# Redesigning a Minibinder Against a Knr4/Smi1-like Domain-Containing Protein

The target was a Knr4/Smi1-like domain-containing protein from Streptomycetaceae.

Target sequence: MNDGLPDGWTIERVRSVSGDAEAVPLSLERLVVLEEHGRADYTPLRPDVILSFHGLCLVQADDDWFMGDLGTDGSIICWSSYGTDLGEAIQGL

Starting binder sequence, the first template: SNLSPKERKERKRIASNYLVAIARLEVLMDYLGEDSSEIVSKLRSVENPTKEDLDYVRKKIKSFSKRVSVKEYFALKRLGLRQWRARERRQNQ

Predicted structure:
Amino acid sequence: MNDGLPDGWTIERVRSVSGDAEAVPLSLERLVVLEEHGRADYTPLRPDVILSFHGLCLVQADDDWFMGDLGTDGSIICWSSYGTDLGEAIQGL
Amino acid sequence: SNLSPKERKERKRIASNYLVAIARLEVLMDYLGEDSSEIVSKLRSVENPTKEDLDYVRKKIKSFSKRVSVKEYFALKRLGLRQWRARERRQNQ
């Protein structure tokens, strides 16, 4: 069963590759924004997948994986992307 | 320049990820009681960092990360990201 993860990925594989046995997918029903580099300027993202590693997040939107931070209000602010490959994104996290 | 938009984007991504990685190394070393000042200063002096430069910093982070719990590791990565963000915002004021 595919929980929105790319082909060949499961949450178990995410946990194994990242070393975080508590990595979890998060609900998409939250505000997710991209902060433009060095500016207080925010663009909404439409995530397809959100993964949380103790609040450090990877967010897939438009096939890119963004690095983000889960706020106390449940929103996520993202800053940069790692490209299209989840394995590379986890290694760079 | 002669770089394609894609190549220019990739160089910018590497440069940004390099600065984030330095901030994360600094925070992690400081947490462990290691003197980070000399290595951080040297790393920040590198102009036009390459993927190899980024990989070097990531390997140093991984080496030190073995001395902290998974929860601490991701908390410190989040702290480093926030410190990088603060530095970038100051530079763009």

Every structure and every binding outcome below was computed, the outcomes being judged from interfaces in predicted structures; nothing was measured.

1. With V20→E/V70→A/E88→L, the binder likely ranked below the template, which was kept. V20, on the binder's first helix, had packed against the target's M67. E20 instead formed hydrogen bonds with W79, S80 and Y82 of the target. On the fourth helix, V70 had packed against the target's D20, whereas A70 only grazed G19 and H54. The binder's position 88 had made no steady contact, and L88 added just a light touch on the target's G38. Because the three mutations came together, the predicted loss could not be assigned to any one of them.

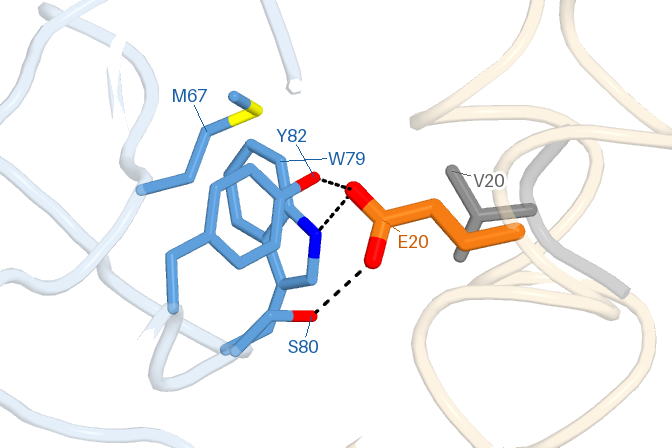
Close-up of V20→E, with the old side chain in gray, the new one in orange, and the target's M67, W79, S80 and Y82 in blue. These views use one predicted model apiece and draw its polar contacts as dashes; only those that persist from model to model count as bonds in the text.

2. By the model's reckoning, the K71→E variant was about as good a binder as the template, which stayed in place. K71 sits on the fourth helix, where it had packed against H54 in a loop of the target. E71 packed against the same histidine. The swap reversed the side chain's charge yet left its contact intact, which suggests that charge mattered little at this spot.

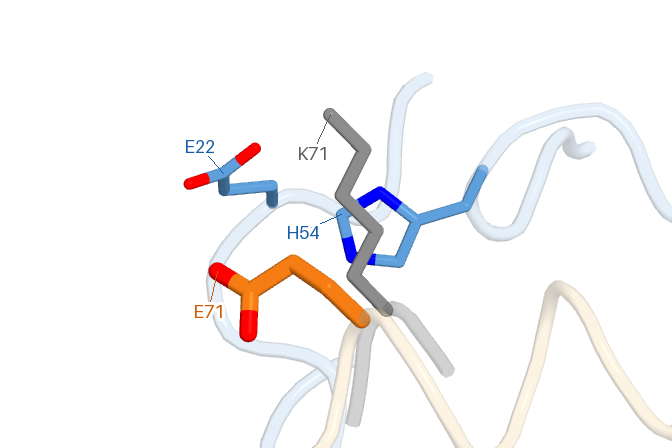
Close-up of K71→E beside the target's E22 and H54.

3. Predicted affinity after R58→K/R85→W/E88→D stood far below that of the template, which was retained. On the third helix, R58 had packed against the target's G92, and K58 made only slight contact there. On the fourth, R85 had paired its charge with the target's E35 and packed on W79. W85 still packed on W79 and hydrogen-bonded to E35, but a neutral side chain cannot form a salt bridge, which may have contributed to the fall. D88 gained hydrogen bonds to H37 and to the backbone of G38, both on the target. Those new bonds evidently did not rescue the candidate, though the separate effects remained unknown.

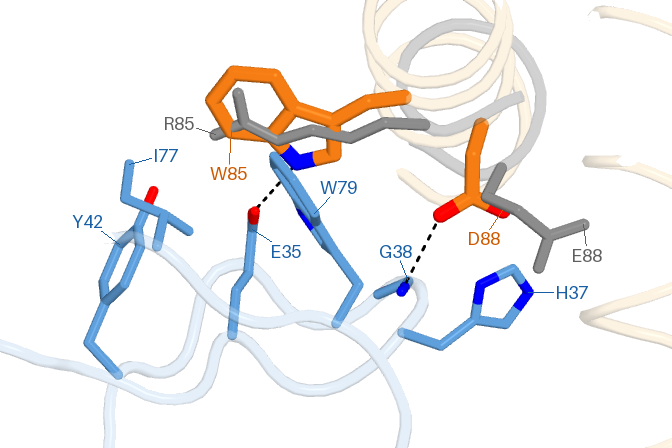
Close-up of R85→W and E88→D with the target's E35, H37, G38, Y42, I77 and W79.

4. V70→Q was examined next, alone, and the predicted call was reduced binding; the template was unchanged. V70, near the start of the fourth helix, had packed against D20 in a target loop. Q70 packed against both G19 and D20, and elsewhere the binder's R13 gained a salt bridge with the target's D64. On contacts alone the candidate looked no poorer, so they do not explain the result.

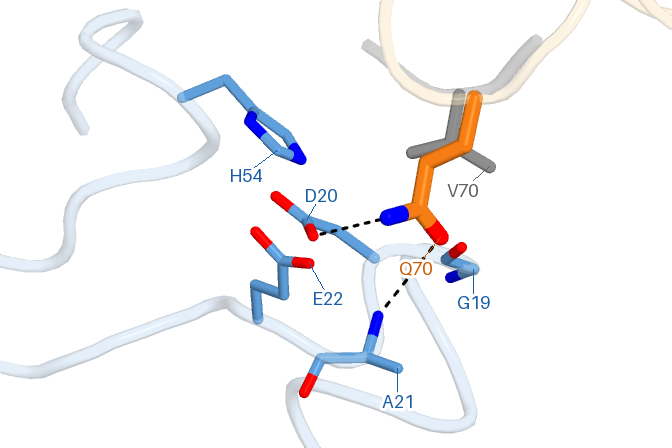
Close-up of V70→Q near the target's G19, D20, A21, E22 and H54.

5. With K77→P/R78→Q/R82→K, the binder likely ranked below the template, which was carried on. All three positions lie on the fourth helix. K77 had packed on the target's L56 and L93 and hydrogen-bonded to the backbone of L93; P77 kept only the packing on L56. R78 had formed a salt bridge with the target's D69 and hydrogen bonds to the backbone of H54 and L70. Q78 held on to the bond at H54 and packed on D69, but lost the salt bridge and the bond at L70. R82 had also paired with D69, and K82 reached nothing steadily. The loss of charge pairing with D69 probably hurt, although the proline arrived in the same candidate and its share could not be separated.

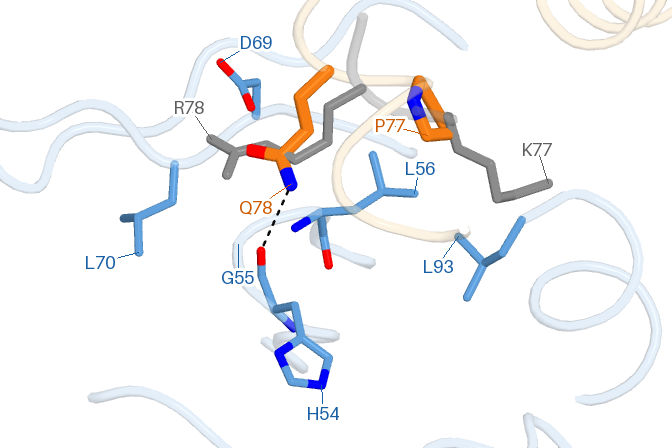
Close-up of K77→P and R78→Q with the target's H54, G55, L56, D69, L70 and L93.

6. By the model's reckoning, the K71→Y/E88→P/R89→Q variant was a far weaker binder than the template, which remained. In the template, K71 packed on the target's H54, E88 had no steady partner, and R89 formed a salt bridge with the target's E35. The prediction did not place the new candidate reliably on the target, so its contacts could not be compared. Proline tends to disrupt a helix, and glutamine cannot replace arginine's charge; either change may have contributed.

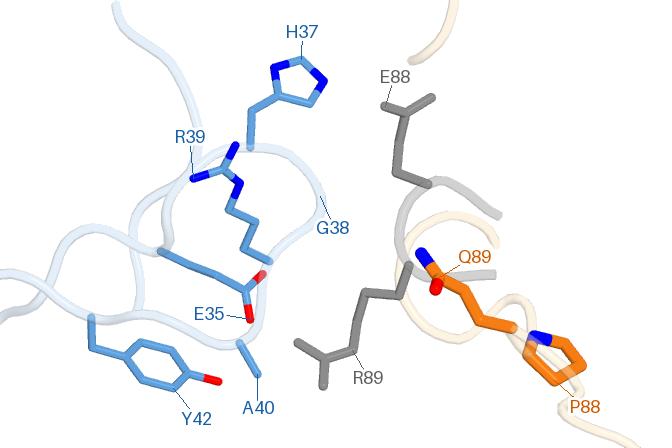
Close-up of E88→P and R89→Q, laid onto the earlier design's pose, with the target's E35, H37, G38, R39, A40 and Y42.

7. Predicted affinity after R85→G stood below that of the template, which was kept. R85 had bridged to the target's E35 and packed on W79, two strand residues. G85, with no side chain to offer, made no steady contact. The binder's N17 gained a hydrogen bond to the target's S80, and R78 gained one to the backbone of G55. These additions apparently did not make up for the lost charge pair and packing.

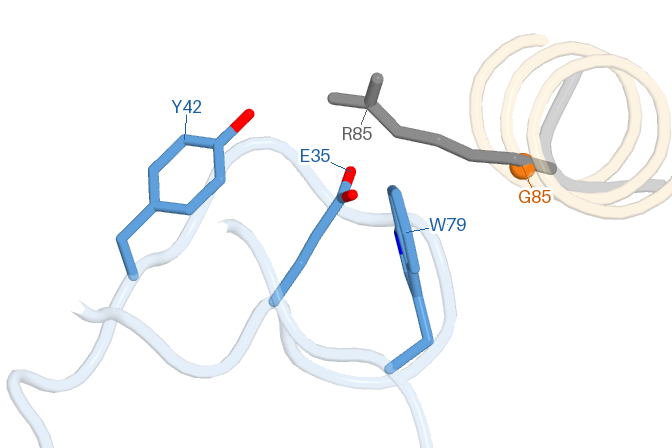
Close-up of R85→G with the target's E35, Y42 and W79.

8. R13→S/R85→F/N92→T was then examined, and the predicted call was a large reduction in binding; the template stood. R13, on the first helix, had packed on the target's S81 and Y82. R85 had held E35 and W79, while N92, near the binder's C-terminus, had lightly touched G38. The model gave no trustworthy placement for this candidate, leaving no new contacts to interpret. Phenylalanine is aromatic but uncharged, so it could not have kept the salt bridge with E35; whether that drove the result was not isolated.

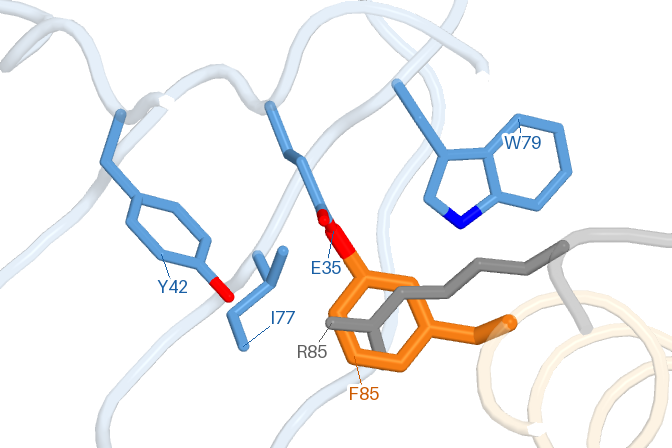
Close-up of R85→F with the target's E35, Y42, I77 and W79.

9. With V20→E/F74→A/R78→I, the binder likely ranked below the template, which was left as it was. E20 again took up polar partners on the target, hydrogen-bonding to S80 and Y82. On the fourth helix, F74 had packed on the target's D20, F53, H54 and L56, but A74 reached only H54. R78 had its salt bridge with D69 and its backbone bonds at H54 and L70; I78 kept only packing on L56. The shrunken aromatic and the missing charge both plausibly cost binding, in proportions that this candidate could not reveal.

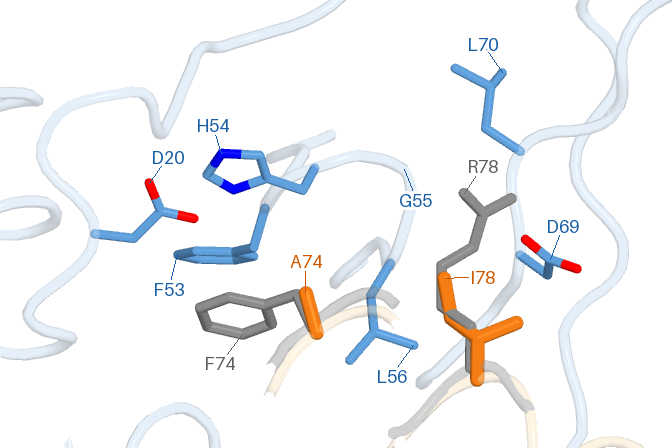
Close-up of F74→A and R78→I with the target's D20, F53, H54, G55, L56, D69 and L70.

10. By the model's reckoning, the V20→E/R24→F/W84→F variant was a stronger binder than the template, and it became the new template. E20 exchanged V20's packing on the target's M67 for hydrogen bonds to S80 and Y82. R24, on the first helix, had only brushed the target, and F24 made no steady contact. F84, on the fourth helix, packed on W79 as W84 had done. Elsewhere, the binder's N17 gained a hydrogen bond to the backbone of S81 and Y73 gained one to the backbone of L93, where K77 lost its own. A polar side chain beside S80 and Y82 may have helped, but the three mutations were not separated.

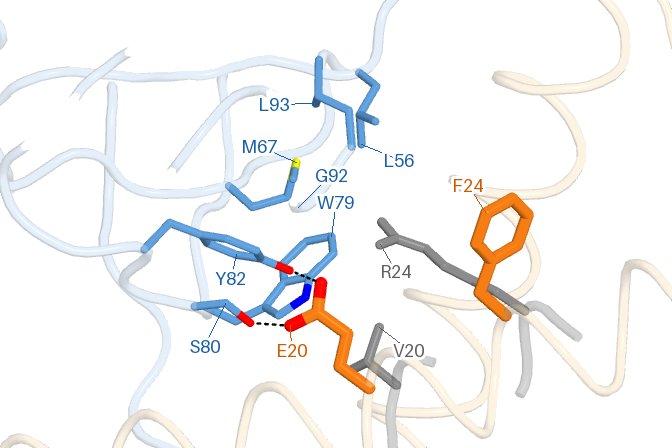
Close-up of V20→E and R24→F with the target's L56, M67, W79, S80, Y82, G92 and L93.

11. Predicted affinity after S16→G/T50→S/E88→L stood about level with that of the template, which was retained. Position 16, on the first helix, and position 50, in a loop, made no steady contact with the target before or after mutation. E88 had only grazed the target's H37 and G38, and L88 did the same. With so little changed at the interface, a level result was unsurprising.

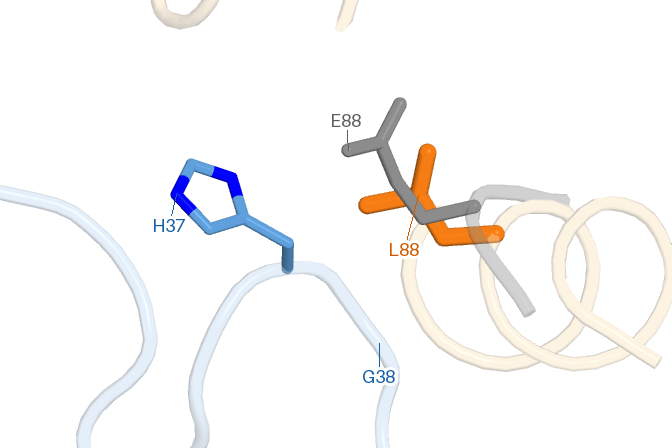
Close-up of E88→L with the target's H37 and G38.

12. R85→E was examined alone, and the predicted call was a large reduction in binding; the template was unchanged. R85 had formed a salt bridge with the target's E35 and packed on W79. E85 still packed on W79 but set a negative charge close to that of E35. Repulsion between the two is the likely reason for the fall. Contacts also loosened elsewhere: F74 lost L93, R78 lost its bond to the backbone of L70, and F84 lost W79. A new salt bridge from the binder's K9 to the target's D64 did not offset this.

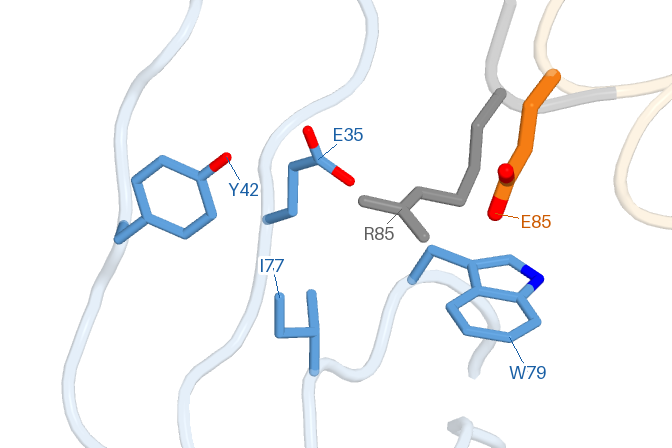
Close-up of R85→E with the target's E35, Y42, I77 and W79.

13. With K51→E/F74→W/R78→E, the binder likely ranked far below the template, which was kept. In the template, K51 on the third helix formed a salt bridge with the target's own E88, F74 packed on D20, F53, H54, L56 and L93, and R78 paired with D69. The new candidate had no dependable predicted placement. Two of its mutations replaced a positive charge with a negative one opposite an acidic target residue, a plausible source of trouble. The effect of the larger aromatic at position 74 stayed hidden among them.

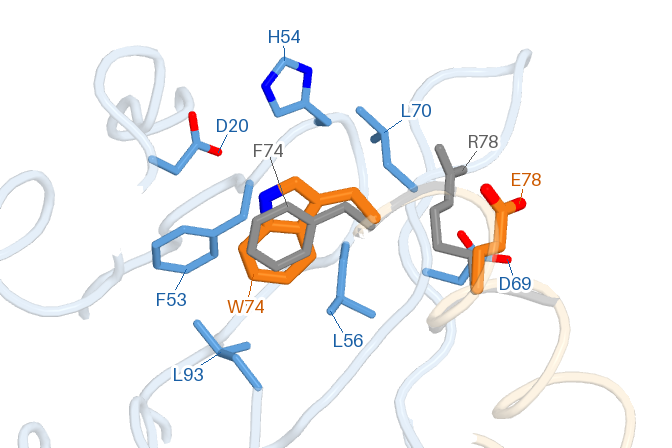
Close-up of F74→W and R78→E, laid onto the earlier design's pose, with the target's D20, F53, H54, L56, D69, L70 and L93.

14. By the model's reckoning, the E88→L variant was about as good a binder as the template, which remained. Tested here by itself, L88 packed on the target's G38, where E88 had made only light contact with H37 and G38. The binder's K9 gained a salt bridge with D64, while F84 lost its packing on W79. Position 88 seemed to lie at a tolerant edge of the interface.

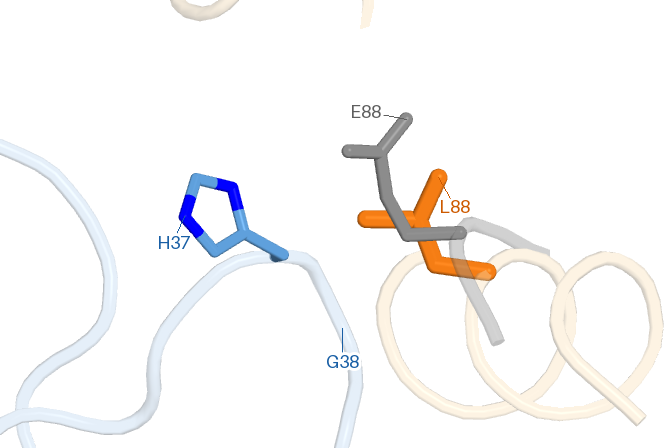
Close-up of E88→L, tested alone, with the target's H37 and G38.

15. Predicted affinity after L81→M stood above that of the template, and this candidate became the new template. L81, on the fourth helix, had packed on the target's M67 and W79. M81 kept W79 but let go of M67, which the binder's K77 now packed against. Several contacts also disappeared: R13 with G83, N17 with the backbone of S81, and K51 with the target's E88. The contact list therefore does not explain the gain.

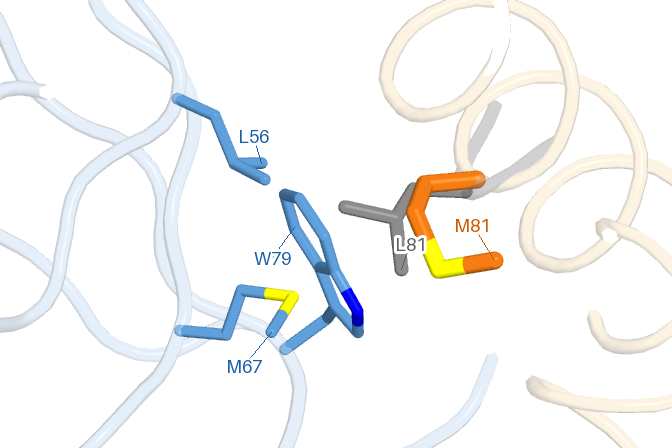
Close-up of L81→M with the target's L56, M67 and W79.

16. E20→V/M81→L/F84→W, which restored three starting residues, was examined next, and the predicted call was reduced binding; the template was kept. V20 made no steady contact, so the hydrogen bonds from E20 to the target's S80 and Y82 were gone. L81 packed on M67 and W79, and W84 on W79. The lost polar contacts offer a reasonable explanation, but the three reversions came as a group.

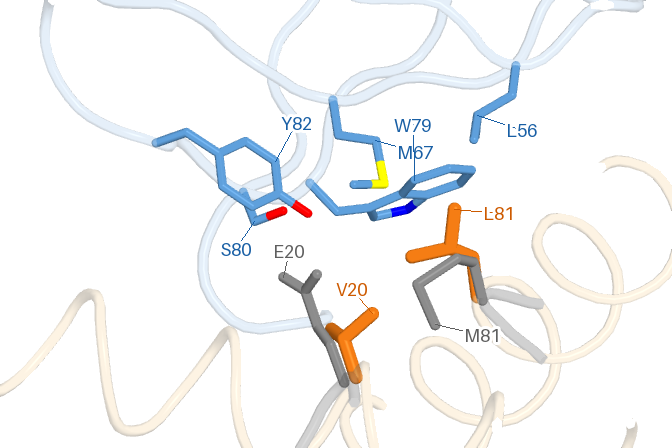
Close-up of E20→V and M81→L with the target's L56, M67, W79, S80 and Y82.

17. With N92→Q, the binder likely ranked about alongside the template, which was not replaced. N92, near the end of the fourth helix, had hydrogen-bonded to the backbone of the target's H37. Q92 gave up that bond for light contact with H37, G38 and R39. The level result suggests that the bond contributed little.

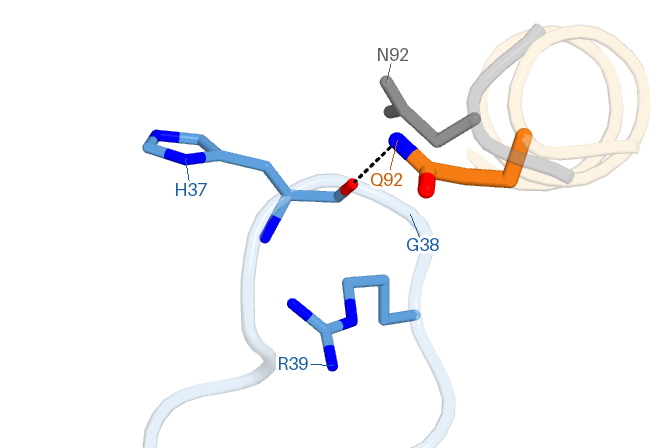
Close-up of N92→Q with the target's H37, G38 and R39.

The overall best was candidate 15, predicted to bind far better than the starting design, from which it differs by V20→E, R24→F, L81→M and W84→F.

Final binder sequence: SNLSPKERKERKRIASNYLEAIAFLEVLMDYLGEDSSEIVSKLRSVENPTKEDLDYVRKKIKSFSKRVSVKEYFALKRLGMRQFRARERRQNQ

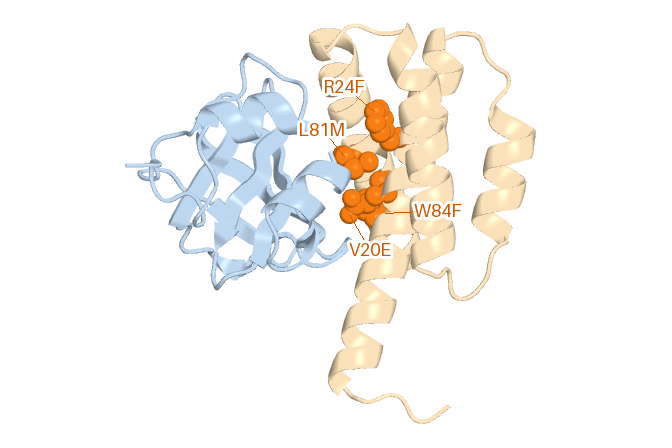
The whole final complex, with the target in pale blue, the binder in pale orange, and the side chains that differ from the start as orange spheres.

The predictions favor a binder whose fourth helix matches both the target's charges and its nonpolar surface. The clearest lesson is at position 85, opposite the target's E35 and W79. Arginine was favored there: glycine alone was worse, glutamate alone was far worse, and groups containing tryptophan or phenylalanine also fell far behind. R78, facing D69, likewise appears to need its positive charge, although its replacements were always tested in company. R89 also pairs with E35, but its own importance was not isolated.

Position 74 seems to want phenylalanine, which fills the patch around F53, H54, L56 and L93; alanine and tryptophan appeared only in losing groups. Valine was favored at position 70 over glutamine, for reasons that the contacts do not show. At position 81, facing W79, methionine was favored over leucine once the other three final mutations were in place.

On the first helix, glutamate at position 20 offers polar contact to S80 and Y82. The evidence is suggestive rather than settled, since the same mutation also appeared in two losing groups. Phenylalanine at position 84 retains an aromatic contact with W79, but its benefit over tryptophan was never isolated.

The edges are more forgiving: K71→E, E88→L and N92→Q each left predicted binding about level. What to avoid above all is negative charge facing E35, and probably facing D69 as well. Proline within the fourth helix is also a poor prospect, though it was tested only alongside other mutations.